Q: The target is a haloacid dehalogenase from Candidatus Saccharibacteria.

Target sequence: MRRLRIAVDVDDVLAENAAGVVAFSNQRWGTNLTVDDYDEHWAKMWQVDNAEVERRTAEIVSASLSAGYGHIGGALEVLEHLAQHHHLMIATSRCLQVKGDTIAWIDEHFPGIFASTAVYFSGIWDELTNDSHRATKAELMTQINADVLIDDQLKHCQAVAAHGRNALLFGDYAWNQAATLPAGVVRCTNWYEVEVAIERLASDEPA

Starting antibody Fv: VH: QVQLVQSGAEVKKPGASVKVSCKASGYTFTDYDIHWVRQAPGQGLEWMGYIITRSGKAKYNEKFRGKATMTSDTSASTAYMELSSLRSDDTAVYYCARIEPRKEGFAYWGQGTTVTVSS VL: DIVMTQSPSTLSASVGDRVTITCKASQDIGDDVAWYQQKPGKAPKLLISDATSLQSGVPSRFSGSGSGTEFTLTISSLQPDDFATYFCQQSNSYPSTFGQGTKLEIK

The predicted pose of the binder on its target:
């Protein structure tokens, strides 16, 4: 068994993001959304134009909504064990405007699990040039030398696997359903399945 | 304050067995694995394996598979290591140790238990 | 198994000297190295984790460096309390393995 470098997403892997966003939207804007209606492309979820998405996003950030999220069950217990055998780090697509809230939330819910210097934000949007790049999760994995990504988004898991690394597709969410998964991607519907999958990867055992 | 307190020294004859205890205090026992390390007289350190205290599942260095049996008692916050079919080259100091979650290395050690195997 | 080779095996030095102990891994282990000090009849004491991180309560004259296959423990100004045996340990792959030790003796 070898020590792995494990990159962990925050939203809907550690934090109940979809539930929080949907509840806030229903209360603030009178939407009738459920978690199954959640989509990371908020224009699609709300069926509104980009100007309205910007206004709503600004309200969510101003309310510090992410600071109040609940955490996913089993995550703390499993991560307390994994941290004894592996290097743990955060890889998040959250915007830099919520960096302080994100670090504070991690310290509150996962005390002693992640160093503040091991929290990485993928991509920076440069508004001056629309051709500006964002670091993909796969690019970030190379920059931080991570062996495996745990993420609820199929596209990130697929990209990581295409670059020859391993990915655990977290959860059984409406937005991450797939009939088949490519080589290098394994679905883990809960944190206890993550623990088993990590043990197999660290032992170089076949799935 | 984290402490690991081991049972006292043992003198055994070849073919016997011995069970070393490691009692933990100052933290939640089931939150951390307990590792075992041996040191033969005048020699270096040798990692033997660990026990996952929450589940009771042990992982062994292959050199010690079949020689060592690691167990735990969560109600007593105590880890155990039993050595079977003792030989003279099992004479060593045996340590229990605990790692910190984000750092390499054993931050906490028991005081060691000397096991002497002689006829 | 990953072999950790320490050098020198024995080092004679005087109080105030700068001393360096080297540990070489048989394969790339990143920064997954710990350093220990051990005095006779005592358990090892962790000095350095993750190749370079000083453990709380360890004097700042101790430092670690290196990555990949070669690692160094340095004592910048040797004190009387520093005469002991030193070990490196890798935890990149199980079984975890230790170097054979370096005995630091008073000259």
């Amino acid at each position: 068994m070898r020590r792995l470098r494990i990159a962990v997403d925050v939203d809907d892997v550690l934090a109940e993001n979809a539930a929080g966003v949907v509840a806030f939207s229903n209360q603030r804007w009178g939407t009738n959304l459920t978690v199954d209606d959640y989509d990371e492309h908020w224009a699609k979820m709300w069926q509104v134009d980009n100007a309205e998405v910007e206004r709503r996003t600004a309200e969510i950030v101003s309310a510090s909504l992410s600071a109040g999220y609940g955490h996913i069950g089993g995550a703390l217990e499993v991560l307390e064990h994994l941290a004894q055998h592996h290097h743990l780090m955060i890889a998040t697509s959250r915007c830099l405007q919520v960096k302080g809230d994100t670090i504070a939330w991690i310290d509150e819910h996962f005390p002693g699990i992640f160093a503040s210097t091991a929290v990485y934000f993928s991509g920076i949007w440069d508004e001056l040039t629309n051709d500006s790049h964002r670091a993909t999760k796969a690019e970030l994995m190379t920059q931080i030398n991570a062996d495996v990504l745990i993420d609820d988004q199929l596209k990130h898991c697929q990209a990581v696997a295409a670059h020859g690394r391993n990915a655990l597709l977290f959860g059984d969410y409406a937005w991450n359903q797939a009939a088949t998964l490519p080589a290098g991607v394994v679905r883990c519907t809960n944190w206890y399945e993550v623990e088993v999958a990590i043990e197999r990867l660290a032992s170089d055992e076949p799935a | 304050q984290v402490q690991l307190v081991q049972s006292g020294a043992e003198v055994k004859k070849p073919g016997a067995s011995v069970k070393v205890s490691c009692k933990a205090s100052g933290y939640t026992f089931t939150d951390y694995d307990i590792h075992w390390v041996r040191q033969a007289p005048g020699q270096g350190l040798e990692w033997m394996g660990y026990i996952i205290t929450r589940s009771g599942k042990a992982k062994y260095n292959e050199k010690f598979r079949g020689k060592a049996t690691m167990t735990s008692d969560t109600s007593a916050s105590t880890a155990y290591m039993e050595l079977s079919s003792l030989r003279s080259d099992d004479t060593a100091v045996y340590y229990c140790a605990r790692i910190e979650p984000r750092k390499e290395g054993f931050a906490y050690w028991g005081q060691g238990t000397t096991v002497t195997v002689s006829s | 198994d990953i072999v950790m080779t320490q050098s020198p095996s024995t080092l004679s030095a005087s109080v105030g000297d700068r001393v360096t102990i080297t540990c070489k891994a048989s394969q790339d282990i990143g920064d997954d190295v710990a350093w220990y000090q051990q005095k006779p009849g005592k358990a090892p004491k962790l000095l350095i984790s993750d190749a370079t991180s000083l453990q709380s309560g360890v004097p700042s004259r101790f430092s670690g460096s290196g990555s990949g296959t070669e690692f160094t423990l340095t004592i910048s100004s040797l004190q009387p309390d520093d005469f002991a045996t030193y070990f490196c340990q890798q935890s990149n792959s199980y079984p975890s393995t230790f170097g054979q030790g370096t005995k630091l003796e008073i000259k």

A: The structures, and every verdict on whether binding rises, falls or holds, are computed rather than measured.

Q: With each chain numbered sequentially, is heavy P101W plus light Y94V a neutral change as far as binding goes?

A: No, it's predicted to be detrimental. Heavy P101 only grazes target G112, but light Y94 rests against target M1 and H85 and hydrogen-bonds to both, reaching M1 backbone to backbone. The candidate has no reliable pose. Losing the tyrosine ring or adding a bulky tryptophan could each be responsible.

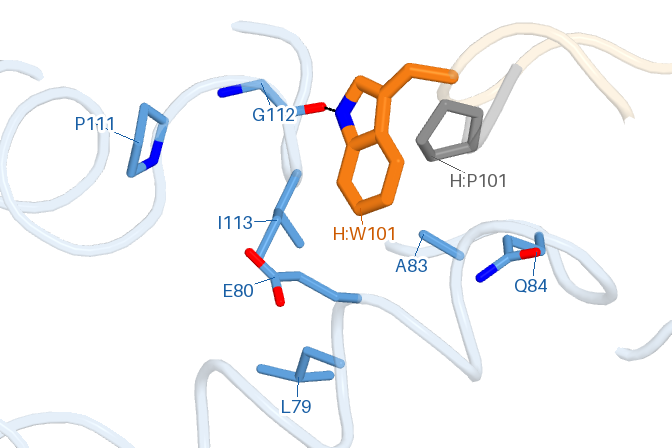
Heavy P101W near target A83, Q84 and G112, with the old side chain gray, the new one orange and target residues blue. In every panel, a dashed line is a polar contact in that particular model; the discussion ignores those that don't recur across predictions.

Q: Does the variant with heavy Y32D and light Y94N bind more tightly than the current lead, still the starting design?

A: No, less tightly, by prediction. It gives up two aromatic rings, one lying against target Q84 and the other against target M1 and H85. Small polar replacements probably cover those surfaces poorly, though their placement is uncertain and neither can be blamed alone.

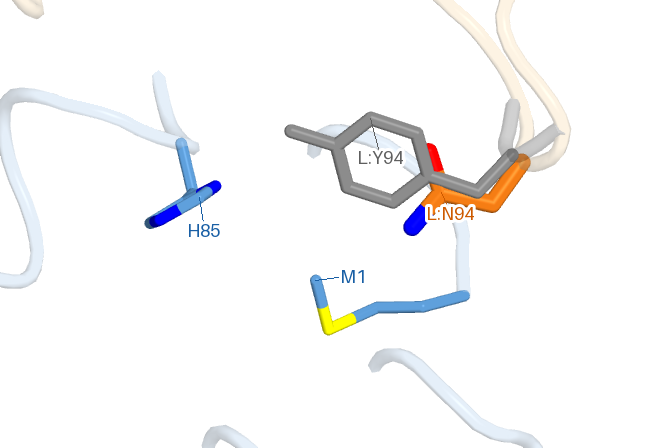
Light Y94N, laid onto the earlier design's pose, beside target M1 and H85.

Q: Is the effect of heavy R54N with heavy E104S on affinity positive, negative, or null?

A: Negative, as computed. In the current lead, heavy R54 forms a salt bridge with target E77, and heavy E104 forms one with target R3. Shorter, uncharged side chains cannot keep those bridges, but without a dependable pose it is unclear which mutation matters.

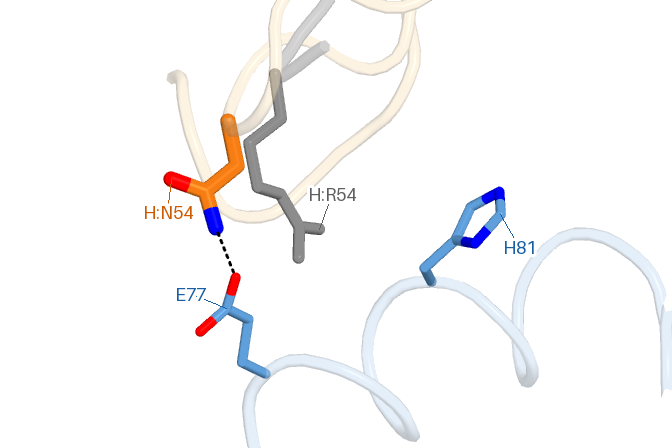
Heavy R54N beside target E77 and H81.

Q: What does heavy E104I do to the strength of the complex?

A: It strengthens the modelled complex greatly, and this candidate becomes the current lead. The CDR-H3 glutamate both touches target R3 and pairs with its charge. Isoleucine gives up the salt bridge, stays against R3 and also reaches target H87. Nonpolar packing may be worth more here than a charge that is costly to strip of water.

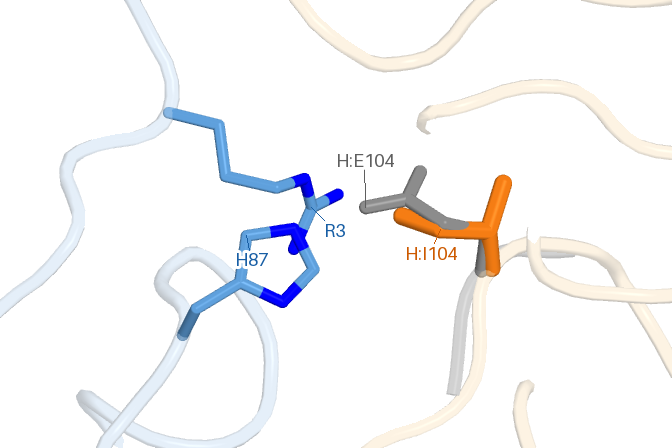
Heavy E104I with target R3 and H87.

Q: Would heavy I99L together with heavy I104P help or hurt the interaction?

A: Hurt, and badly, according to the prediction. Heavy L99 meets target Q84 just as isoleucine does, while heavy P104 keeps target R3 but loses H87. Proline may also distort the loop, or leucine may fit less well; their effects aren't separated.

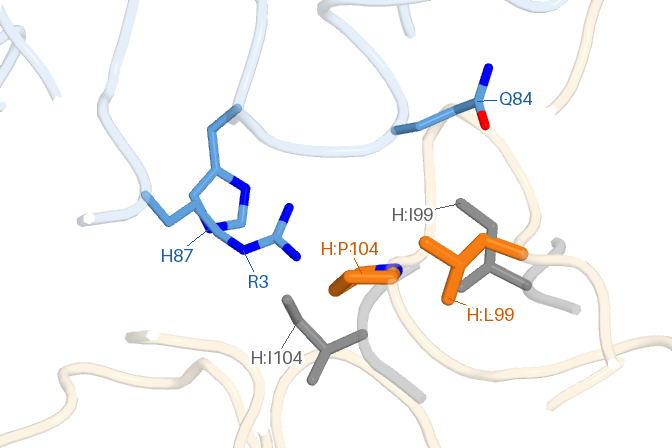
Heavy I99L and I104P among target R3, Q84 and H87.

Q: Is heavy D33Y neutral for binding?

A: No, it's expected to be highly detrimental. In CDR-H1, heavy D33 hydrogen-bonds to target H85 and has a backbone hydrogen bond with target Q84. The tyrosine variant cannot be placed with confidence, but a large ring plausibly crowds a site suited to a small polar group.

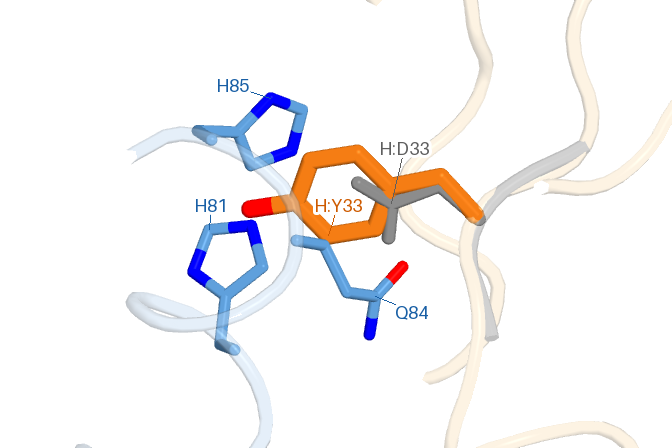
Heavy D33Y, superimposed on the earlier design's pose, near target H81, Q84 and H85.

Q: Does the candidate with heavy P101I and R102P bind more tightly than the current lead?

A: Yes, it's predicted to, and both mutations carry forward. Heavy 101 goes from brushing target G112 to sitting against target A83 and Q84. Heavy R102 hydrogen-bonds to the backbone of target G112 and lies along G112, I113 and F114, whereas proline meets target A115 instead. Light S91 gains a hydrogen bond to target R3, and heavy I104 loses target H87, so that contact seems dispensable. Better coverage of the target helix may explain the gain, but the credit belongs to the pair.

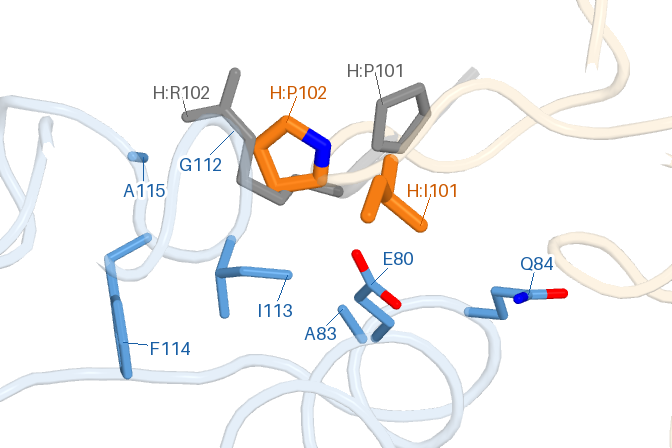
Heavy P101I and R102P with target A83, Q84 and G112 through A115.

Q: Is the effect of heavy D31G plus Y32F on affinity positive, negative, or null?

A: Essentially null in the prediction, so the current lead stays. Glycine removes a negative charge near target E80 and keeps the backbone hydrogen bond to target Q84, while phenylalanine preserves the ring contact with Q84. Heavy R54 gains a salt bridge to target E195 but loses packing against E77, and heavy I52 leaves target H81. These shifts may cancel.

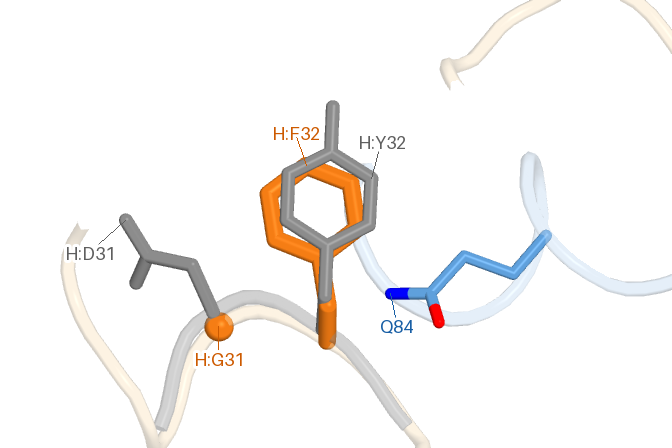
Heavy D31G and Y32F beside target Q84.

Q: What do heavy I101L and light S91D do to the strength of the complex?

A: They weaken it, as modelled. Leucine still contacts target A83 and Q84, and light D91 turns a hydrogen bond with target R3 into a salt bridge. Heavy R54 also gains a bridge to target E80. However, heavy Y32 comes away from target Q84, and heavy D33 loses a hydrogen bond to target H81. Those losses may outweigh the added charge pairs.

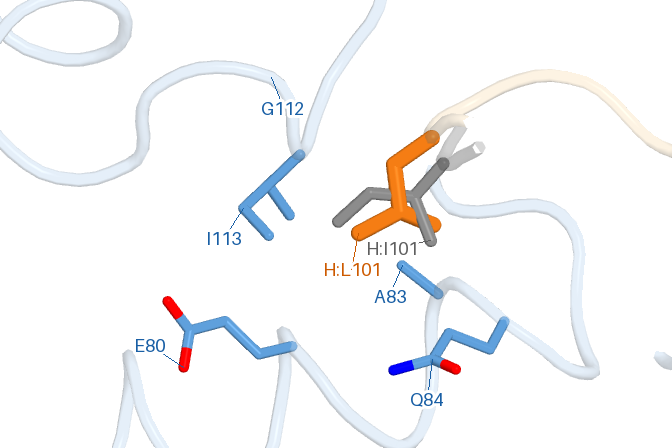
Heavy I101L near target E80, A83 and Q84.

Q: Would heavy D31Y with heavy I99T help or hurt?

A: Neither, really: computed binding is about the same, and neither is kept. Tyrosine retains the backbone hydrogen bond to target Q84 and removes the like charge near target E80. Threonine only skims Q84, where isoleucine sits firmly. Both positions may be tolerant, or a gain may mask a loss.

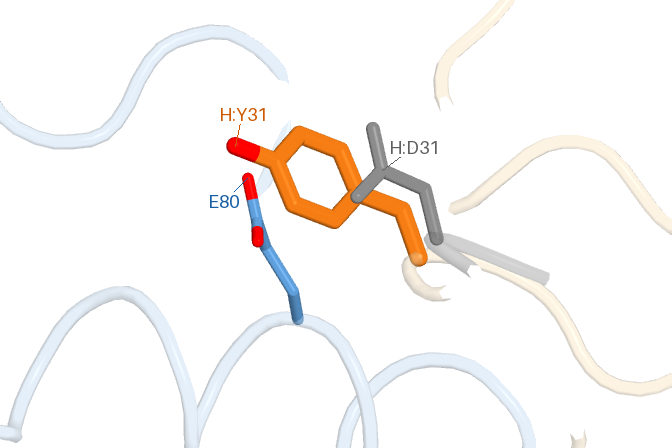
Heavy D31Y next to target E80.

Q: Is light S93T a neutral change for binding?

A: Yes, it's predicted to be neutral, and the current lead stands. Serine and threonine both make only glancing contact with target M1 and R2, so the extra methyl probably has little to do. Heavy R54 picks up contacts with target H81 and E195, without evident benefit.

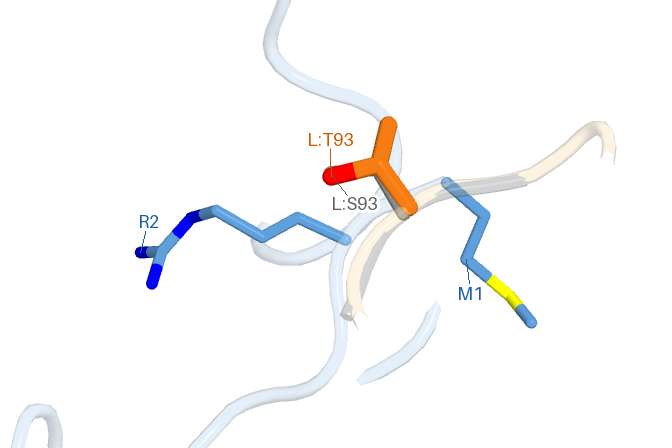
Light S93T alongside target M1 and R2.

Q: Does the light S91Y variant hold the target more tightly than the current lead does?

A: No, far less tightly, the prediction says. The backbone hydrogen bond with target R3 survives, but serine's other hydrogen bond to R3 gives way to packing by the tyrosine. This suggests that the spot suits a small polar side chain and has little room for a ring.

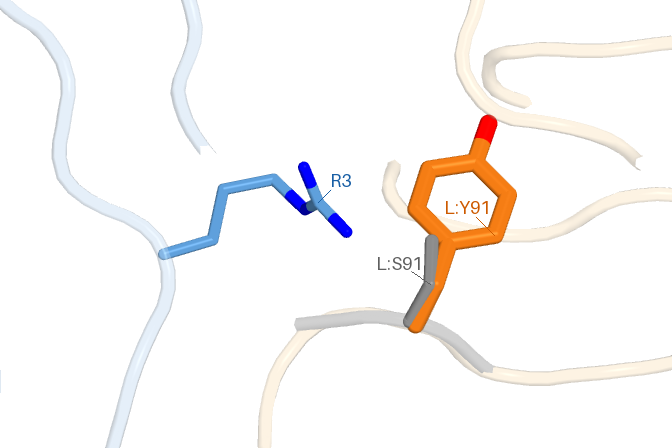
Light S91Y beside target R3.

Q: Is the effect of light G30R with light S93K on affinity positive, negative, or null?

A: Positive, as computed, making this the current lead. Light G30 has no consistent target contact, whereas arginine forms a salt bridge with target D147 and lies against target R5 despite their like charges. Light K93 settles against target R2, which serine only brushes. Heavy R54 loses its packing against target E77. Longer side chains seem to extend the interface, though either mutation could supply most of the gain.

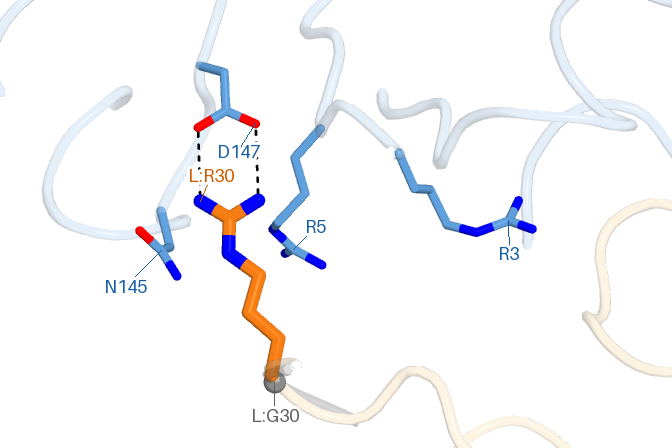
Light G30R among target R3, R5, N145 and D147.

Q: What does light D32N do to the strength of the complex?

A: Nothing notable is predicted, so aspartate stays. It hydrogen-bonds to target H87, while asparagine bonds to target R3 instead, and light S91 loses its hydrogen bonds to R3. This polar network appears able to rearrange at little cost, so a lost hydrogen bond alone probably doesn't explain light S91Y.

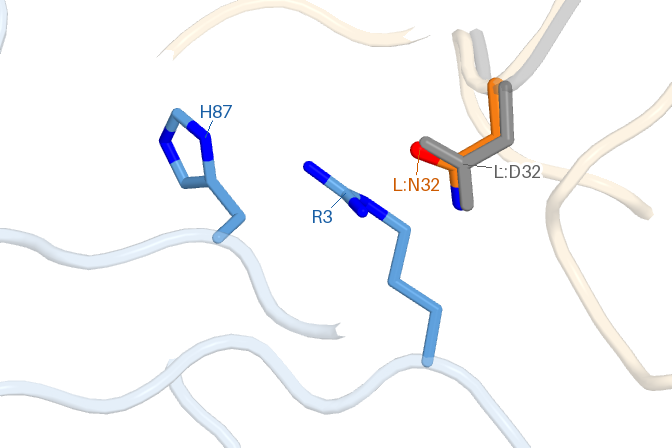
Light D32N with target R3 and H87.

Q: Which design comes out best overall?

A: The one carrying heavy P101I, R102P and E104I with light G30R and S93K. Its predicted binding is far better than the starting design's, and its interface is modelled with confidence.

Its sequence: VH: QVQLVQSGAEVKKPGASVKVSCKASGYTFTDYDIHWVRQAPGQGLEWMGYIITRSGKAKYNEKFRGKATMTSDTSASTAYMELSSLRSDDTAVYYCARIEIPKIGFAYWGQGTTVTVSS VL: DIVMTQSPSTLSASVGDRVTITCKASQDIRDDVAWYQQKPGKAPKLLISDATSLQSGVPSRFSGSGSGTEFTLTISSLQPDDFATYFCQQSNKYPSTFGQGTKLEIK

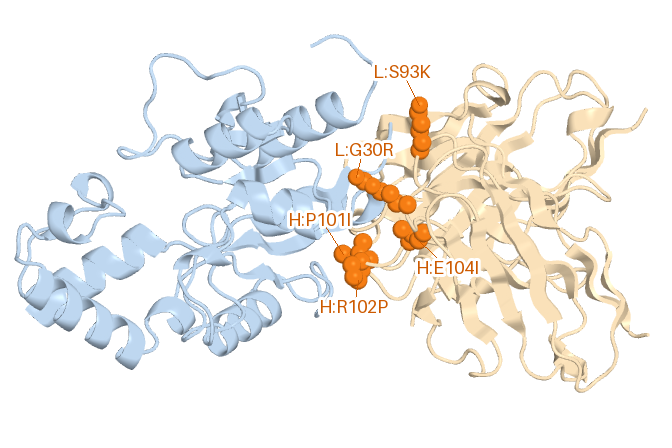
The whole final complex, with the target pale blue, the binder pale orange and side chains that differ from the start as orange spheres.

Q: What does this target want from a binder?

A: Along the target helix bearing H81, A83, Q84 and H85, the predictions favor aromatic or aliphatic cover from heavy Y32, Y50, I52, I99 and I101, with the small heavy D33 supplying hydrogen bonds. Heavy R54 and K59 offer positive charges to target E77 and E199. In CDR-H3, the clearest single gain is isoleucine at heavy 104 against target R3, while heavy I101 and P102 are favored as a pair.

At the target's N-terminus, they favor tyrosine at light 94, a small serine at light 91 and the backbone hydrogen bond from light N92 to target R3. Long basic side chains at light 30 and 93, also favored together, reach target D147 and R2. Heavy 31, which bonds through the backbone, appears tolerant.

They argue against bulky rings at heavy 33 and light 91. Less certainly, since those mutations come in pairs, they disfavor shrinking light Y94 or heavy R54 and placing proline at heavy 104. Nor is a salt bridge a dependable gain: both the glutamate at heavy 104 and the aspartate at light 91 pair with target R3, yet the design with the best predicted binding has neither.